The surface that this minibinder covers on Suppressor of fused protein (SUFU) takes in the edge of a sheet, the loops beside it and parts of neighbouring helices. All structures here are computed, and whether a change helps or hurts binding is a prediction that no experiment has checked.

Target sequence: MGLFDKFKKKEEPESLMPMYLYDEKDLDEIDAYISEVFGNFENVFHEIVSPDIHLDVCFIPPTDEDPYYKLVTMGAGAYEMNIPDKWKKYNLERAEYVIYVPKDWNLQSQDMKDYWPIKTLKNVARLPIWCDTWLSFGHTTQADEEGTPYASNTRFNSVVLDFCKNSQGEVQLKTSSGKTINFYQVIPLYPEELRFKMDNNAETLLAVFDEKGIEYKVVNINRRSVIE

Starting binder: MKFKVEVWLDEDNEEDRKVKKELVDVLEKILKDGPSEESLDKLERISDGRVTKKKDSRKSNAKLSDKRLEVINDFDEEQFKKFKSKFKI

Computed backbone of the complex, before any changes:
């Protein structure tokens, strides 16, 4: 490399590109699968600057049967997570993430009081990349190390991952390209609920919600804690 | 310092052209006046994304190679770290 090339390098900007992308055929199949399983959608939250992966968050509108929005990531499964050896045979490497919000949730606002569910999906989707780790059923993460609430109008400061289930069982897509894509529901937790999960396990925590009849699958910032 | 960032916008789409102009305008203000908490928060909100029709988002994905935005700045290293942190890149 000559002296002239050194001057060029000093002036060249760093390019910021996503590293992991679905191709068009995979996107078609994922769109179709999301439409089939979660419902039809016309709108997405489309990322404009996308580090590591590119995400659209699909907005599935309420129906009479499911009177809430379903927000589903499309793009996270382009990254193949670092799965521990004992779990590698279960096809857990690729995932998309789901959160349900009330039908009157303001999906157009980027004020954090309204935006935190979308922001959380985008961060959860990137956590395996940032930390060279994996996410699956029962895994938890906090908004930050200190356990700061996601927004000023809620005490939710963490999430636990649950299976996306329908009447036929596990929600999983096998693409024609040979990818297996898992879907996990993101369930917001209060600090004491996170501590309970860490002291026990996710199955036990989720069972307490069911036992007490506390709805937890659709975001409700006013829901009572399962821990007293 | 210079860097390029890929933006997921379609120049053939009127609403995406408006978003690109808004992004460029806030970047130019930051570069001229220096970063502030308010301007960095606005940059972050625009760059995070927006609600759009899925057919339009798929078109912008297909045109990725045409979406590069070049940013030129005279920030010192500390200002650049703050800028990059809020730009989420």
């Amino acid at each position: 490399m000559g002296l002239f090339d050194k001057f060029k390098k000093k002036e060249e900007p760093e390019s910021l590109m996503p590293m992991y992308l679905y191709d068009e055929k995979d996107l078609d199949e994922i769109d179709a699968y999301i439409s089939e399983v979660f419902g039809n959608f016309e709108n997405v939250f489309h990322e404009i600057v996308s580090p590591d992966i590119h995400l659209d968050v699909c907005f599935i509108p309420p129906t009479d049967e499911d009177p809430y929005y379903k927000l589903v990531t499309m793009g996270a499964g382009a990254y193949e997570m670092n799965i521990p050896d004992k779990w590698k045979k279960y096809n857990l490497e690729r995932a998309e993430y789901v959160i349900y919000v009330p039908k009157d949730w303001n999906l157009q606002s980027q004020d954090m009081k309204d935006y935190w569910p979308i922001k959380t999906l985008k961060n959860v989707a990137r956590l395996p990349i940032w930390c060279d780790t994996w996410l699956s059923f029962g895994h938890t993460t906090q908004a930050d190390e200190e356990g700061t609430p996601y927004a000023s109008n809620t005490r939710f400061n963490s999430v636990v991952l649950d299976f996306c289930k329908n009447s036929q069982g596990e929600v999983q897509l096998k693409t024609s390209s040979g990818k297996t894509i898992n879907f996990y529901q993101v369930i917001p937790l209060y600090p004491e609920e996170l501590r309970f999960k860490m002291d026990n396990n996710a199955e036990t925590l989720l069972a307490v919600f069911d036992e007490k009849g506390i709805e937890y699958k659709v975001v409700n910032i006013n829901r009572r804690s399962v821990i007293e | 310092m210079k860097f390029k960032v890929e933006v997921w916008l379609d120049e053939d789409n009127e609403e995406d052209r408006k978003v690109k102009k808004e992004l460029v305008d806030v970047l130019e203000k930051i570069l001229k006046d220096g970063p502030s908490e308010e301007s960095l928060d606005k940059l972050e909100r625009i760059s995070d994304g927006r609600v759009t029709k899925k057919k339009d988002s798929r078109k912008s994905n297909a045109k990725l190679s045409d979406k590069r935005l070049e940013v030129i700045n005279d920030f010192d290293e500390e200002q650049f770290k703050k800028f990059k942190s809020k730009f989420k890149i």

Below, a "position" is always in the binder, while a residue written like V49 is the target's.

Q: Position 47, in the binder's second helix, lies against V49 and makes backbone hydrogen bonds with I48 and V49. What does S to L do there?

A: It is predicted to be strongly deleterious. Leucine still meets V49, but the bond to I48 is lost. A larger side chain probably crowds a spot where the backbones need to come close.

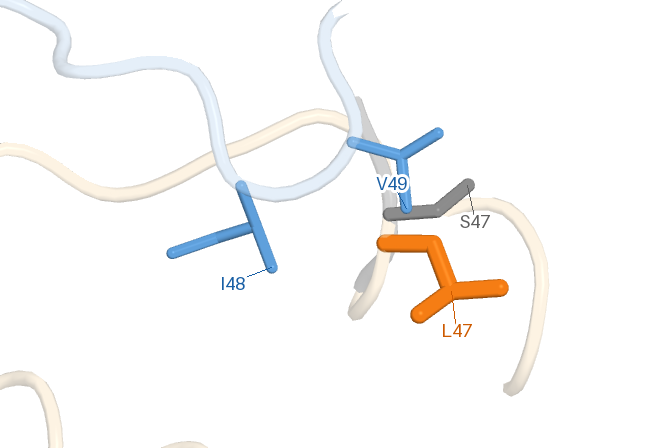
S to L at position 47 beside I48 and V49, with the old side chain gray, the new one orange and target residues blue. These views use one predicted model apiece and draw its polar contacts as dashes; the text follows the consensus of the predictions, so the two can differ.

Q: Loop position 87 also rests on V49. How does F to L fare?

A: The model finds it neutral. Leucine only grazes V49, so the ring's contact seems to contribute little.

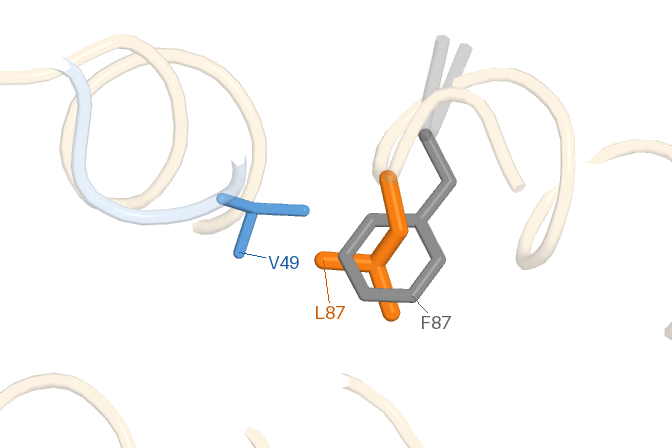
F to L at position 87, with V49.

Q: Position 44, in the second helix, forms a salt bridge with K119, and position 51, in the second strand, touches F59 and Q108. What follows from E to R at position 44 with V to I at position 51?

A: This mutant is less likely to bind, by the model. The binder shifts, arginine hydrogen-bonds to the Q110 backbone, and isoleucine adds N43 to its contacts. A positive charge near K119 may be unwelcome, but either change could be responsible.

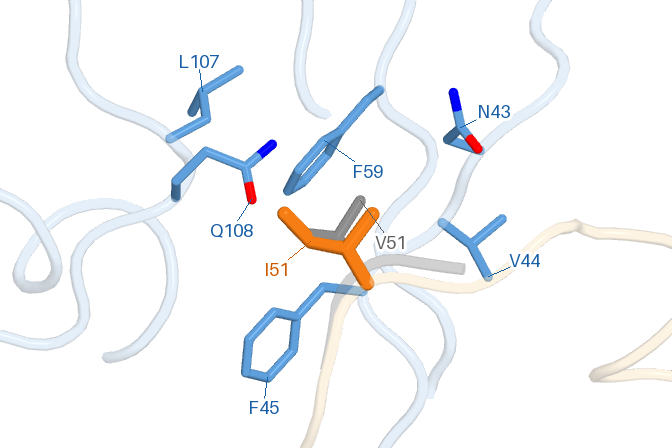
V to I at position 51, with N43, F59 and Q108.

Q: In the second strand, position 53 only brushes E42 and N43. What about K to H?

A: The change is predicted to be beneficial, and this mutant becomes the best design so far. Histidine settles against E42 and the binder moves, bringing position 3 onto W130 and position 4 to M19 and D52. The compact ring may fit the strand edge better than a flexible lysine, though the gain could lie in the wider rearrangement.

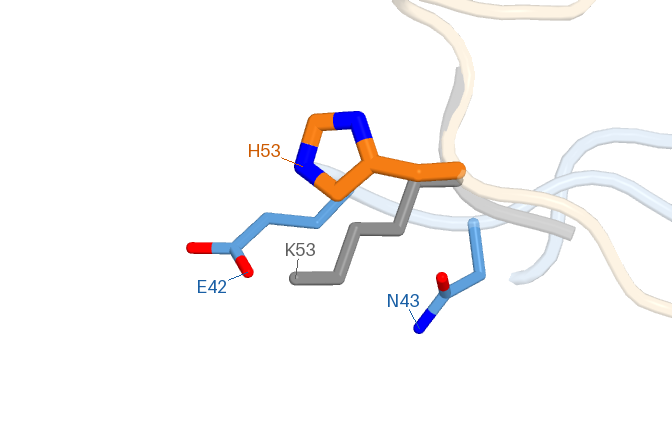
K to H at position 53, with E42 and N43.

Q: Loop position 4 now touches P18 and M19 and shares a backbone hydrogen bond with D52, while position 80, in the third helix, leans on W130. What comes of K to E at position 4 with F to L at position 80?

A: Predicted binding falls. In a shifted pose, glutamate merely skims E14 and S15, and positions 80 and 3 both leave W130. Negative charge near D52 or the missing ring could each explain it.

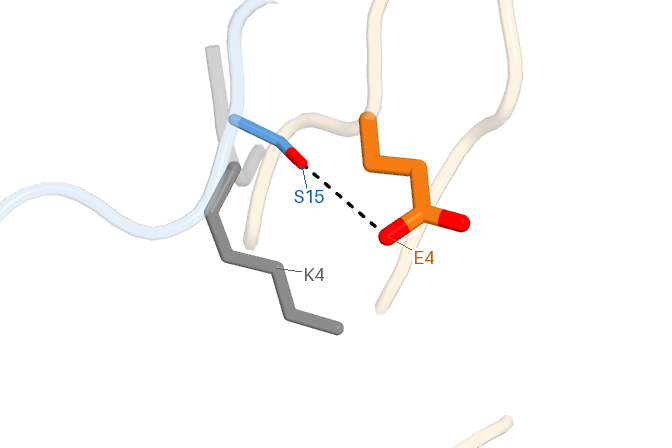
K to E at position 4 near S15, with the old binder laid onto the new pose.

Q: Loop position 8 sits among L21, H46 and H54, and its backbone bonds to H46 and I48. What happens with W to S at position 8 and S to F at position 47, next to I48 and V49?

A: The mutant is far less likely to bind, by the model, which cannot place it reliably on the target. Removing a large ring probably leaves a gap, and bulk at position 47 may crowd the backbone as leucine seemed to. Their effects cannot be separated.

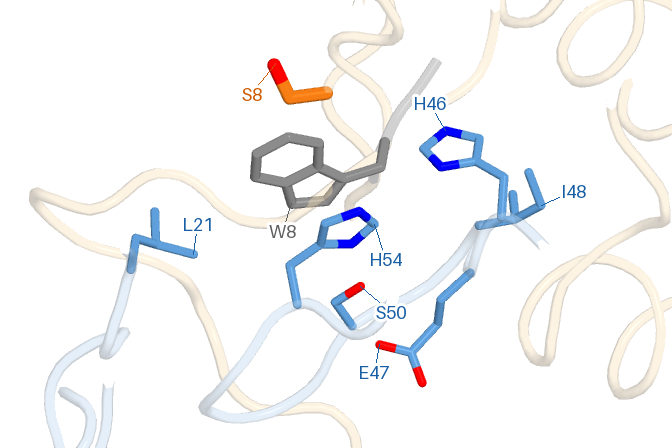
W to S at position 8, with the mutant laid onto the earlier pose beside L21, H46, I48 and H54.

Q: Position 7, in the first strand, hardly reaches I48, and position 76, in the third helix, lies on P51. How do V to I at position 7 and D to L at position 76 turn out?

A: Together they are predicted to be beneficial, and both pass into the new best design so far. Isoleucine reaches V49, and leucine keeps the P51 contact. Both target side chains are nonpolar, so a little more hydrocarbon, and no charge against the proline, plausibly suits them.

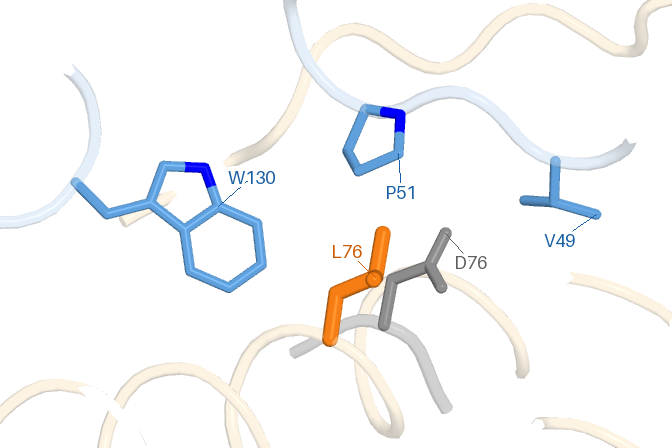
D to L at position 76, with V49, P51 and W130.

Q: Position 33, in the first helix, has no lasting target contact, while position 80 meets W130. What is the effect of D to W at position 33 with F to Y at position 80?

A: Predicted binding stays about level. The new tryptophan finds no steady partner, and tyrosine stays on W130, apparently serving as well as the old ring.

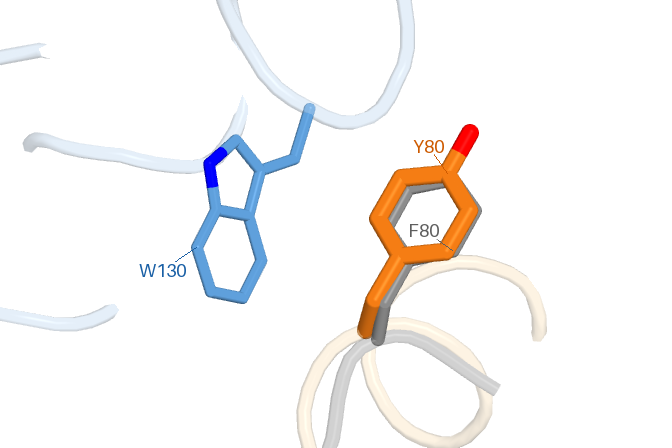
F to Y at position 80, with W130.

Q: Position 51 touches N43, F59 and Q108, and position 76 covers P51. What results from V to I at position 51 with L to D at position 76?

A: The model rates the pair strongly deleterious. Isoleucine keeps valine's partners, but aspartate lets go of P51, position 3 loses P51 and W130, and position 83 loses C131. This points toward a charge disturbing the nonpolar patch, although it is not tested alone.

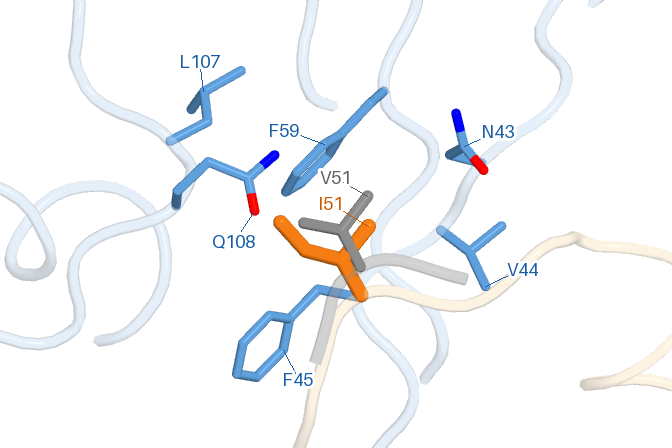
V to I at position 51, with N43, V44, F59 and Q108.

Q: Position 5, in the first strand, lightly touches V49, S50 and P51, and position 87 now lies against N123 and L127. What about V to I at position 5 with F to G at position 87?

A: The prediction is neutral. Isoleucine remains at the fringe, and glycine has only faint contact with T141 and Q142. Once more the ring at position 87 appears dispensable.

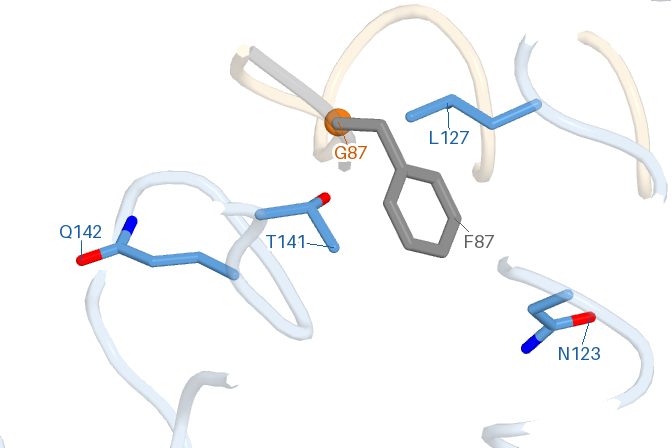
F to G at position 87, with N123, L127, T141 and Q142.

Q: Position 40, in the second helix, contacts F4. How does L to D at position 40 fare alongside V to I at position 51, by N43, F59 and Q108?

A: The mutant is about as likely to bind, by the model. Aspartate gives up F4, and isoleucine keeps the same neighbours. Isoleucine thus seems tolerated, which suggests that its earlier companions, arginine at position 44 and aspartate at position 76, caused those losses.

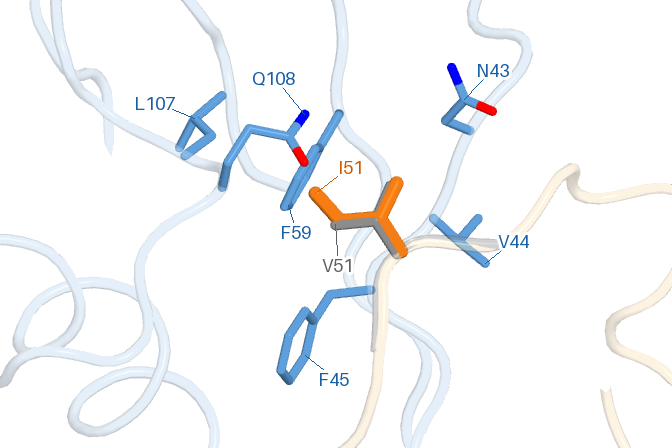
V to I at position 51, with N43, F45, F59 and Q108.

Q: Position 48, in the second helix, hydrogen-bonds to Y115, forms a salt bridge with K119 and touches K122. Position 85, in the third helix, just reaches E145. What do D to V at position 48 and S to L at position 85 bring?

A: Little changes in predicted binding. Valine nestles against F45 and Y115 and keeps a backbone bond to K122, while leucine stays marginal. K119 loses its bridges to positions 44 and 48, so new nonpolar contact may compensate, or those bridges may matter little.

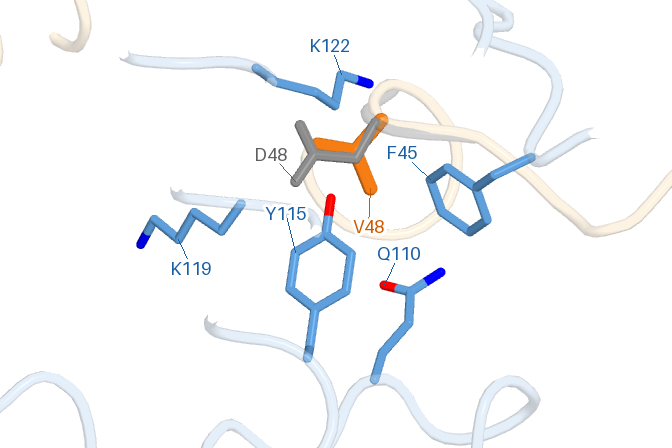
D to V at position 48, with F45, Y115, K119 and K122.

Q: Position 44 pairs with K119, and position 70, in the third helix, has no stable target partner. What follows from E to A at position 44 with E to S at position 70?

A: These are predicted to be neutral. Neither new residue holds on to the target. The salt bridge looks optional, so arginine's apparent cost at position 44 may come from its charge or size.

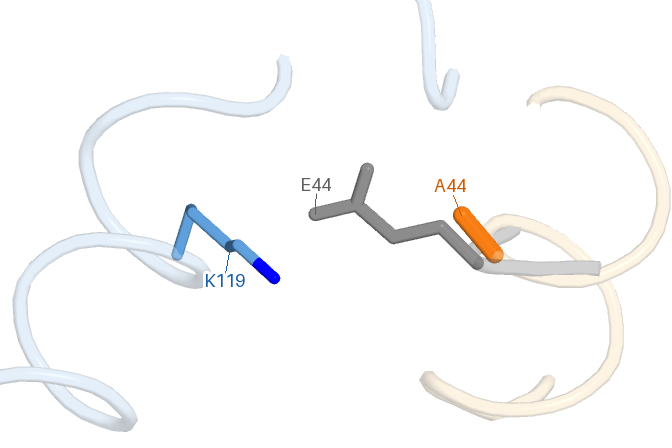
E to A at position 44, with K119.

Q: Position 6, in the first strand, touches M19 and bonds to S50 through the backbone. Loop position 49 skirts F45 to I48 and Q110. What happens with E to A at position 6 and G to N at position 49?

A: The predicted effect is strongly deleterious. Alanine keeps the backbone bond but loses M19, and asparagine presses on F45 and Q110. Position 48's aspartate ends up near the like-charged E47, and position 8's ring leaves H46. The loop may need glycine's small size and flexibility, though the lost M19 contact could also matter.

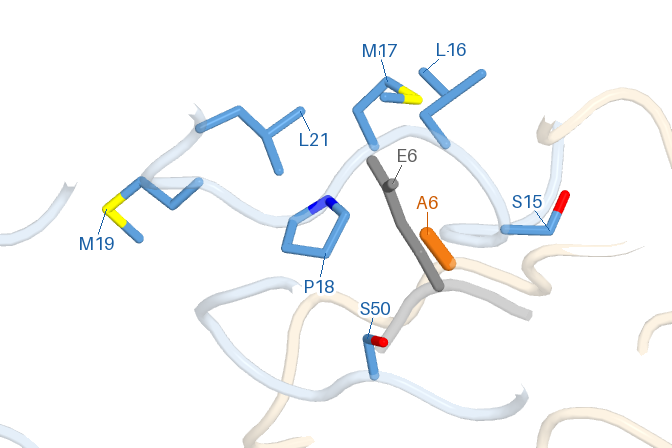
E to A at position 6, with P18, M19 and S50.

Q: Position 86, in the third helix, lies against A143 and D144. What does K to R do?

A: It comes out neutral in the model. Arginine touches A143 and hydrogen-bonds to its backbone, so either long, positive side chain seems to serve.

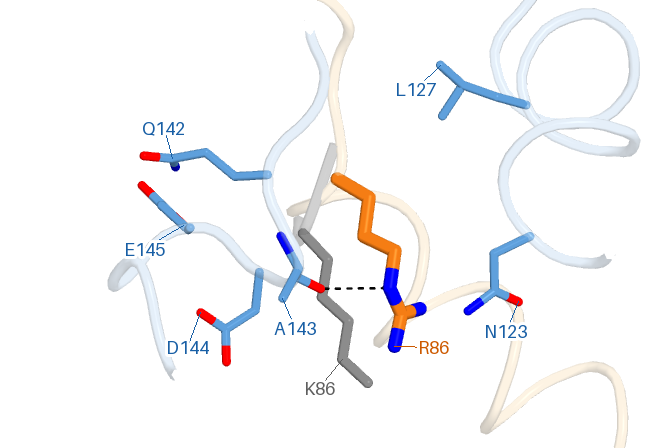
K to R at position 86, with A143 and D144.

Q: Position 50, in the second strand, touches I48 and makes a backbone hydrogen bond with H46, while position 73, in the third helix, has no settled contact. How do R to K at position 50 and N to H at position 73 fare?

A: Predicted binding is much the same. Lysine preserves arginine's contacts, which probably need only the backbone and a long side chain, and histidine gains no partner.

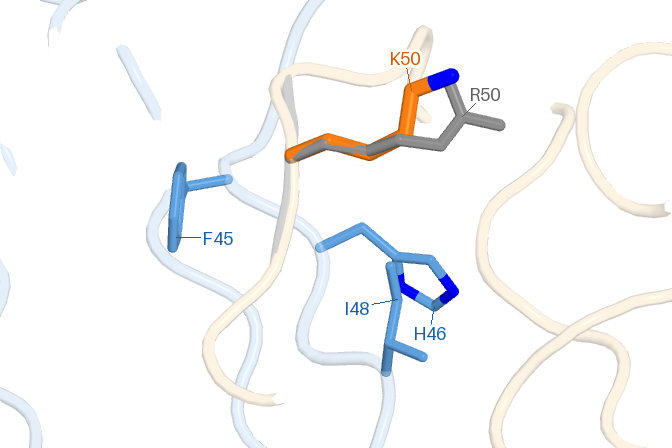
R to K at position 50, with F45, H46 and I48.

The best design overall carries K to H at position 53, V to I at position 7 and D to L at position 76. By the model, it is far more likely to bind than the starting design, and its interface is confidently predicted.

Final binder: MKFKVEIWLDEDNEEDRKVKKELVDVLEKILKDGPSEESLDKLERISDGRVTHKKDSRKSNAKLSDKRLEVINDFLEEQFKKFKSKFKI

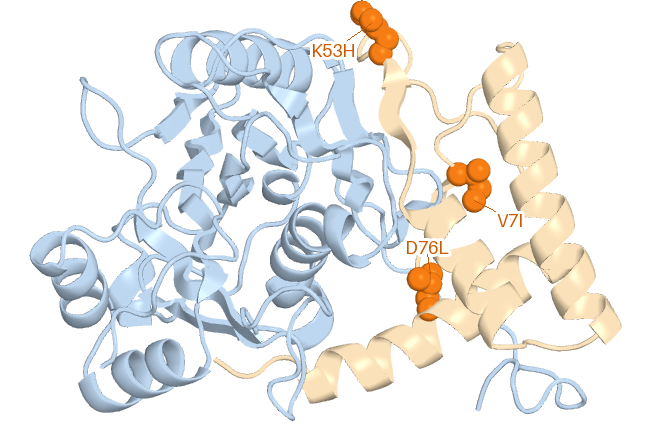
The final complex, with the target pale blue, the binder pale orange and side chains that differ from the start as orange spheres.

The predictions favor a binder whose backbone follows the target from E42 to D52, with hydrogen bonds from positions 4, 6, 8, 47, 50, 52 and 54. Along this edge they favor histidine at position 53 and a small serine at position 47. Tryptophan at position 8 and glycine at position 49 also look worth keeping, though each is changed only in a pair.

Around I48, V49, P51 and W130, they favor nonpolar cover: isoleucine at position 7, leucine at position 76 and an aromatic ring at position 80. Positions 40, 48, 86 and 87 appear more forgiving, as do the salt bridges to K119. The likely things to avoid are bulk at positions 47 and 49, arginine at position 44, negative charge at positions 4 and 76, and trimming the side chains at positions 6 and 8.